# Varying an antibody Fv against a DUF3168 domain-containing protein

The target was a DUF3168 domain-containing protein with this sequence: MTNAVNAVLAALQQAVKADTALTAALGPQGLSDRTVRPQRFPALVVGTVEARDFSTGEAEGAEILLTLEAWSAVSRREAEGLVAEVRRLADSLPEGLDGFRLVNFRHRRTTSRREVKTGLFVAEAGFRAVVE

The starting binder was an antibody Fv: VH: QVQLVQSGAEVKKPGSSVKVSCKASGYNFSTSILEWVRQAPGQGLEWMGIIVVSIGRIDYNQRFKGRVTITADESTSTAYMELSSLRSEDTAVYYCARRGRLPHGGLDLWGQGTLVTVSS VL: DIVMTQTPLSLSVTPGQPASISCRSSQSLTDDDGNTYLHWYLQKPGQSPQLLIYEASKRFSGVPDRFSGSGSGTDFTLKISRVEAEDVGVYYCMQTAQLTSTFGQGTKLEIK

Binder residues are labelled VH or VL and numbered sequentially along each chain, not by an antibody scheme. Residues without a chain label belong to the target. All structures and effects described here were computed, not measured, by predicting each complex and assessing its interface.

The site lay mainly on two helical stretches. One offered the small side chains of Ala18, Thr20, Ala21, Ala24 and Ala25, preceded by Lys17. The other placed Gly81 and Leu82 among the charged Arg77, Glu78, Glu85 and Arg88. Each step altered the parent sequence, meaning the best design up to that point.

Step 1. VH Arg57 was changed to Glu, and VH Gly100 to Gln. The arginine, in CDR-H2, had rested against Ala25, while the glycine, in CDR-H3, had only grazed Thr20. The pair was predicted to be harmful and was discarded. The variant could not be placed reliably on the target. A negative charge near Glu78 may have been repelled, but the added bulk at VH position 100 could also have been responsible.

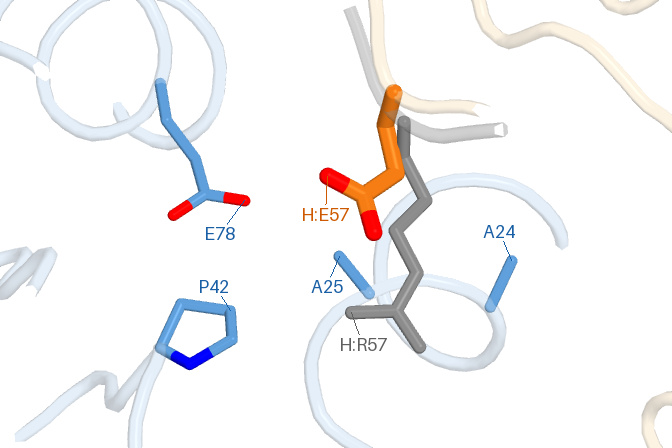
VH Arg57 to Glu is shown near Ala24, Ala25, Pro42 and Glu78, with the old side chain gray, the new one orange and target residues blue. Here and below, any dashes link polar atoms that lie close in one sampled model; the discussion ignores those that don't recur across predictions.

Step 2. VH Ile55 was changed to Val, and VH Gly105 to Tyr. From CDR-H2, the isoleucine had spanned both helical stretches, touching Ala25, Glu78, Gly81, Leu82 and Glu85. The glycine had made marginal contact with Thr20. Together the changes were predicted to be harmful, so the parent sequence stayed. No dependable binding arrangement emerged. Valine, one carbon smaller, may have underfilled the space between the helices, or the tyrosine ring may have crowded CDR-H3.

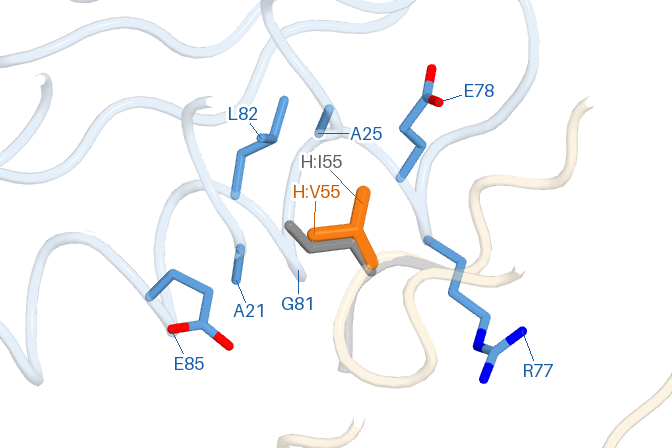
VH Ile55 to Val is shown among target residues including Ala25, Glu78, Gly81, Leu82 and Glu85.

Step 3. VH Ile55, with the same contacts across both helices, was changed to Thr. This change alone was predicted to be harmful and was not kept. The geometry of the new complex was uncertain. Threonine is both shorter and more polar than isoleucine, so the patch around Gly81 and Leu82 probably needed a fuller hydrophobic side chain, a reading that also fitted the valine variant.

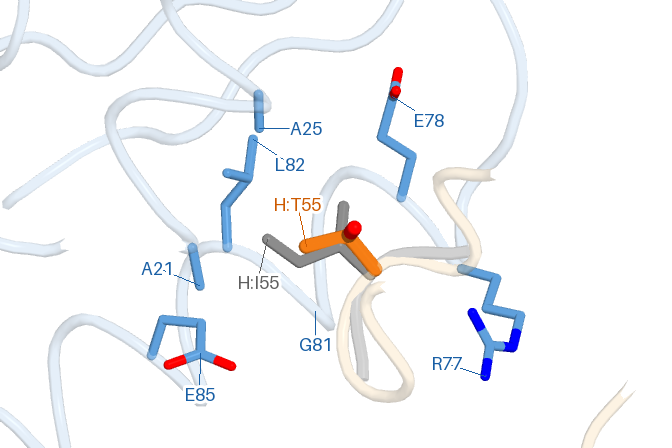
VH Ile55 to Thr appears with Ala21, Ala25, Gly81, Leu82 and neighbouring target residues.

Step 4. VH Ile33 was changed to Leu, and VH His104 to Met. The isoleucine, in CDR-H1, had lain against Thr20 and Ala21, and the histidine, in CDR-H3, had brushed Ala18 and Thr20. The predicted effect was harmful, and both changes were dropped. New contacts could not be assigned with confidence. Leucine matches isoleucine in size but branches farther from the backbone, which might have spoiled a close fit, although the methionine could not be ruled out as the cause.

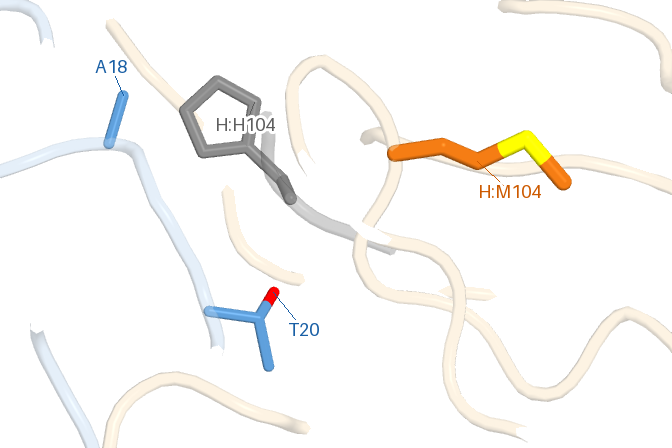
VH His104 to Met is shown beside Ala18 and Thr20.

Step 5. VH Ile33 was changed to Glu, and VL Leu99 to Asp. The isoleucine had covered Thr20 and Ala21, while the leucine, in CDR-L3, had met Ala24. This combination was predicted to be harmful, leaving the parent sequence in place. The Fv had no well-defined position on the target. Both changes put carboxylates against an alanine-rich surface, which probably offered little to compensate for the water that a charge loses on burial.

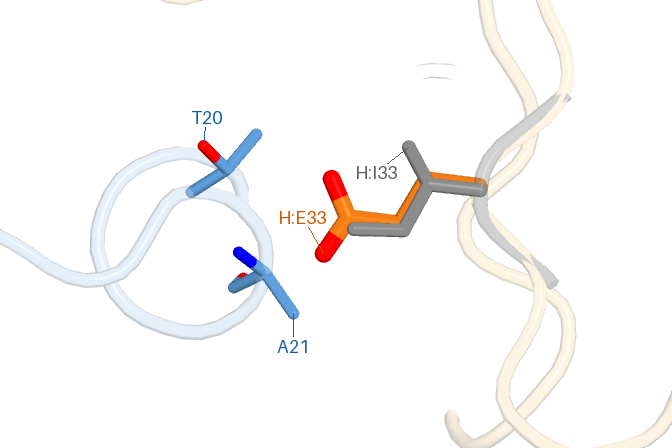
VH Ile33 to Glu is shown with Thr20 and Ala21.

Step 6. VH Gly100, which had only just reached Thr20, was changed to Ser. The change was predicted to be helpful and entered the parent sequence. Serine touched Thr20 just as lightly, and VH Ser54 lost its packing against Glu85, so the contacts did not explain the gain. Serine allows fewer backbone conformations than glycine and may have steadied CDR-H3 while adding little bulk.

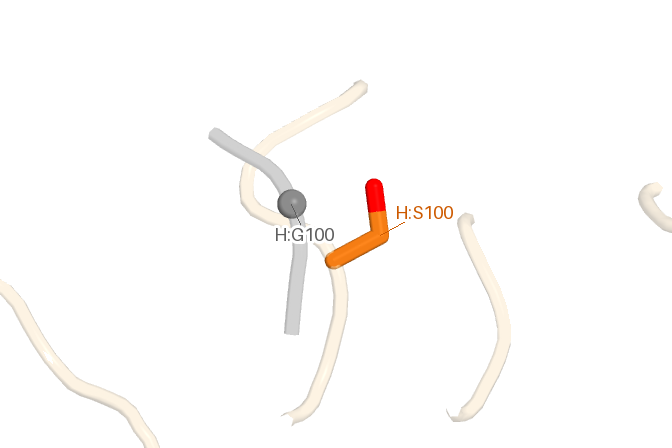
VH Gly100 to Ser is shown, with no target residue near enough to be drawn.

Step 7. VH Pro103 in CDR-H3 was changed to Met. In the current parent sequence, the proline had made only glancing contact with Ala18. Its replacement was predicted to be very harmful and was rejected. No trustworthy model of the complex resulted. So light a contact seemed unlikely to account for so large an effect. More plausibly, the proline ring had restrained the backbone in a way that flexible methionine could not.

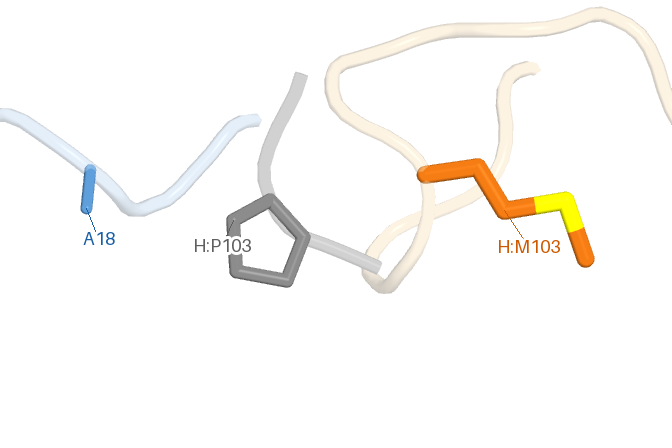
VH Pro103 to Met is shown next to Ala18.

Step 8. VH Val53 was changed to Ile, and VH His104 to Pro. The valine's backbone, in CDR-H2, had formed a hydrogen bond to Arg77, and the histidine had skimmed Ala18 and Thr20. Predicted to be strongly harmful, the pair was set aside. The binding arrangement was unresolved. A second proline directly after VH Pro103 would remove a backbone NH and might have distorted CDR-H3, while the larger isoleucine could have shifted CDR-H2.

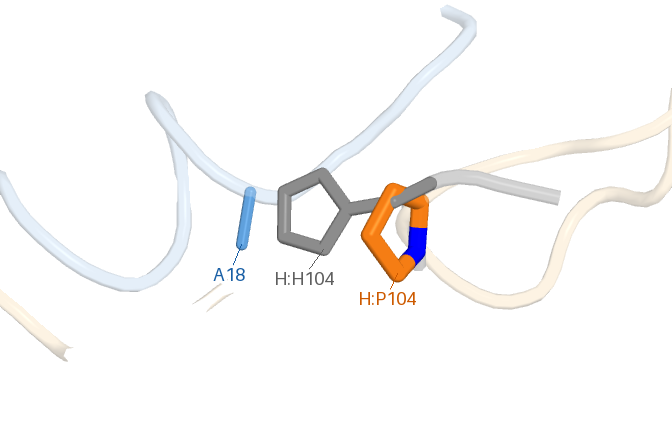
VH His104 to Pro appears alongside Ala18.

Step 9. VH Val52 was changed to Gly, and VH Gly56 to Glu, both in CDR-H2. The valine had sat against Ala21, and the glycine had lain at the edge of Arg77. These changes were also predicted to be very harmful, and neither was retained. The variant's contacts could not be read reliably. Removing the valine side chain probably cost packing, and gaining one glycine while losing another may have reshaped the loop that presented VH Ile55.

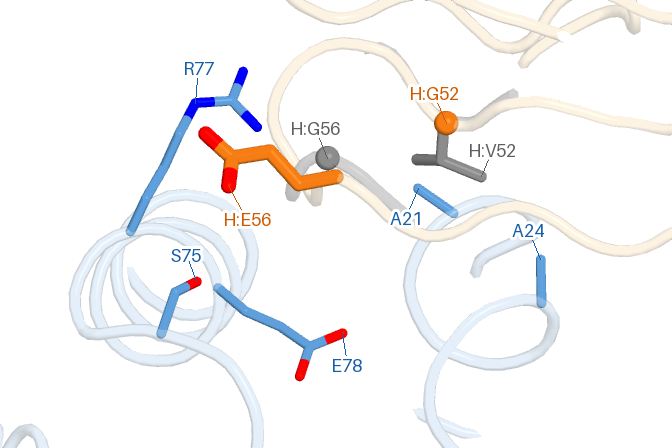
VH Val52 to Gly and VH Gly56 to Glu are shown with Ala21, Ala24, Ser75, Arg77 and Glu78.

Step 10. VH Asp59 was changed to Val, and VH Arg101 to Tyr. The aspartate had made no consistent target contact. The arginine, in CDR-H3, had formed salt bridges with Asp19 and Glu85 while lying near the like charge of Arg88. The pair was predicted to be harmless but offered no clear gain, so the parent sequence stood. The valine found no steady partner, and the tyrosine lay against Thr20. Elsewhere, VH Val52 gained contact with Ala24, VL Leu99 reached Gly27, and VH Arg57 formed a hydrogen bond to the backbone of Ala25. These additions, with relief from repulsion by Arg88, may have offset the lost salt bridges.

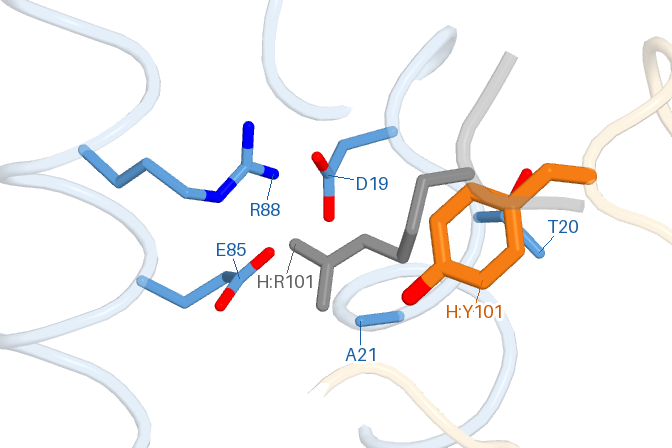
VH Arg101 to Tyr is shown among Asp19, Thr20, Ala21, Glu85 and Arg88.

Step 11. VH Ser100, in faint contact with Thr20, was changed to Arg. This was predicted to be harmful, and serine remained. The variant could not be positioned with confidence. Since serine had improved on glycine, the position appeared to have room for a small side chain but not a long, charged one.

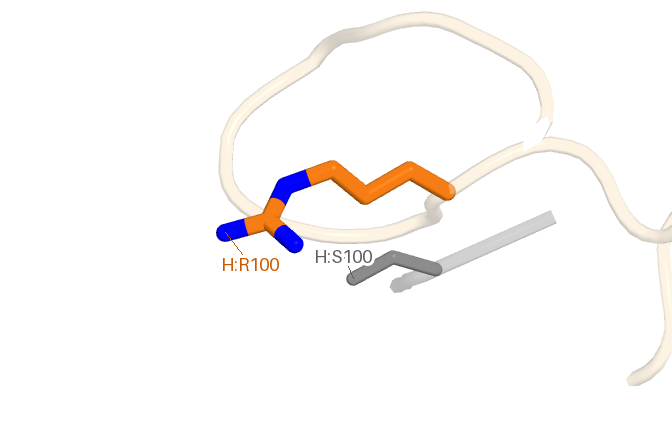
VH Ser100 to Arg is shown without target residues, none being close enough to draw.

Step 12. VH Ser100 was changed to Leu, and VL Asp33 to Thr. The serine had grazed Thr20, and the aspartate, in CDR-L1, had formed a salt bridge with Lys17. The two were predicted to be harmful together and were not carried forward. Leucine still only brushed Thr20, while threonine lightly touched Gln14 and Lys17. Loss of the charge pair was a likely cause, although leucine may also have been too bulky for its place in the loop.

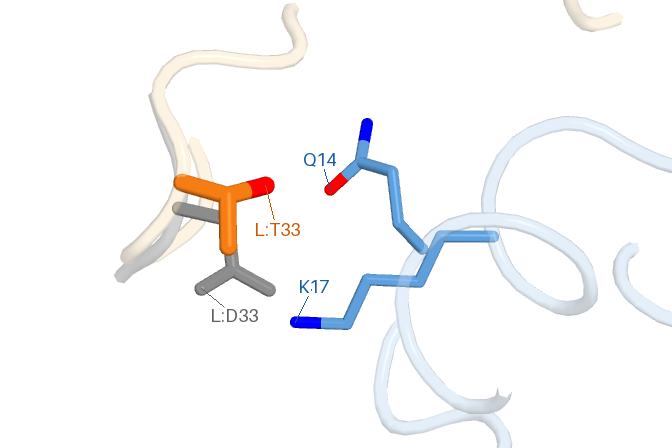
VL Asp33 to Thr is shown beside Gln14 and Lys17.

Step 13. VH His104 was changed to Arg, and VL Ala97 to Ile. The histidine had lightly touched Ala18 and Thr20, whereas the alanine, in CDR-L3, had no regular partner on the target. The combination was predicted to be helpful and became the parent sequence. VH Arg104 formed a hydrogen bond with Ala18, backbone to backbone, and VL Ile97 made no steady target contact. Because the bond did not involve arginine's charged group, the benefit may have come from better loop placement, to which either change could have contributed.

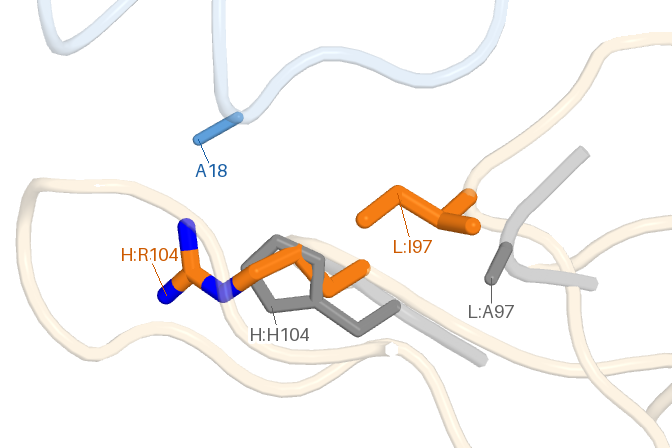
VH His104 to Arg and VL Ala97 to Ile are shown with Ala18.

Step 14. VH Leu102 was changed to Arg, and VL Leu99 to Arg. The first leucine had just reached Thr20 from CDR-H3, and the second had leaned on Ala24. The predicted effect was helpful, and both changes were kept. The backbone of VH Arg102 formed a hydrogen bond to Thr20, and VL Arg99 lay along Ala25, Leu26 and Gly27. VH Arg57 gained contact with Pro42, while the backbone bond between VH Arg104 and Ala18 disappeared. Arginine can pack with its long stem and leave its charge in water, which may have suited the end of this helix, but the two changes were not tested separately.

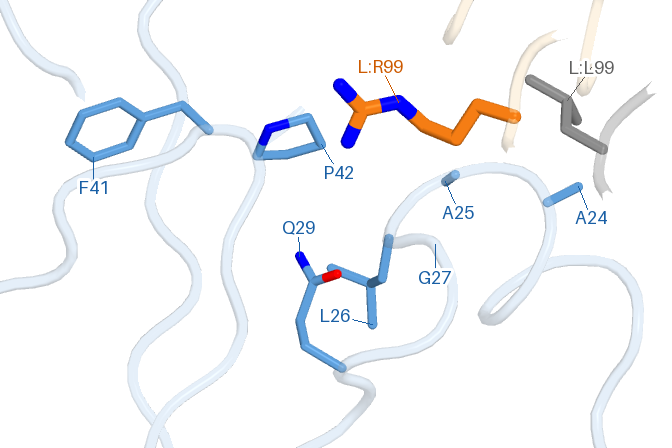
VL Leu99 to Arg is shown with target residues including Ala24, Ala25, Leu26, Gly27 and Pro42.

The design from step 14 was the best overall and was predicted to be far better than the start. It carried VH Gly100 to Ser, VH Leu102 to Arg, VH His104 to Arg, VL Ala97 to Ile and VL Leu99 to Arg, and its interface was modelled with confidence.

Its sequence was: VH: QVQLVQSGAEVKKPGSSVKVSCKASGYNFSTSILEWVRQAPGQGLEWMGIIVVSIGRIDYNQRFKGRVTITADESTSTAYMELSSLRSEDTAVYYCARRSRRPRGGLDLWGQGTLVTVSS VL: DIVMTQTPLSLSVTPGQPASISCRSSQSLTDDDGNTYLHWYLQKPGQSPQLLIYEASKRFSGVPDRFSGSGSGTDFTLKISRVEAEDVGVYYCMQTIQRTSTFGQGTKLEIK

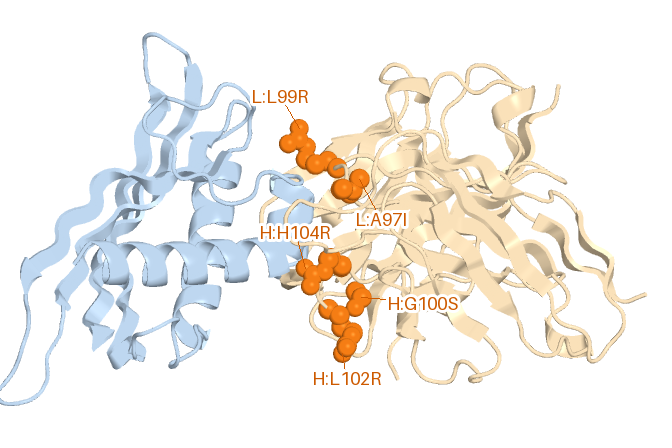
The whole final complex is shown with the target pale blue, the binder pale orange and the side chains that differ from the start as orange spheres.

Against this target, the predictions favored a hydrophobic centre, with VH Ile55 between the helices and VH Ile33 and VH Val52 over Ala21. Complementary charges surrounded it: VL Asp33 paired with Lys17, VH Arg57 with Glu78, the framework residue VH Glu74 with Arg77, and VH Arg101 with Asp19 and Glu85. Tyrosine was tolerated at that last position alongside a second change. Hydrogen bonds joined the VH Val53 backbone to Arg77, VH Ser54 to Glu85, and the CDR-H3 backbone to Thr20.

The clearest preferences, each tested alone, were for hydrophobic isoleucine at VH position 55, small serine at VH 100 and rigid proline at VH 103. Arginines at VH 102 and VL 99 were favored as a pair, as were VH Arg104 and VL Ile97. With less certainty, because the changes came in pairs, the predictions argued against placing acids on the alanine-rich face or near Glu78, removing the partner of Lys17, relocating glycine within CDR-H2 and introducing proline at VH 104.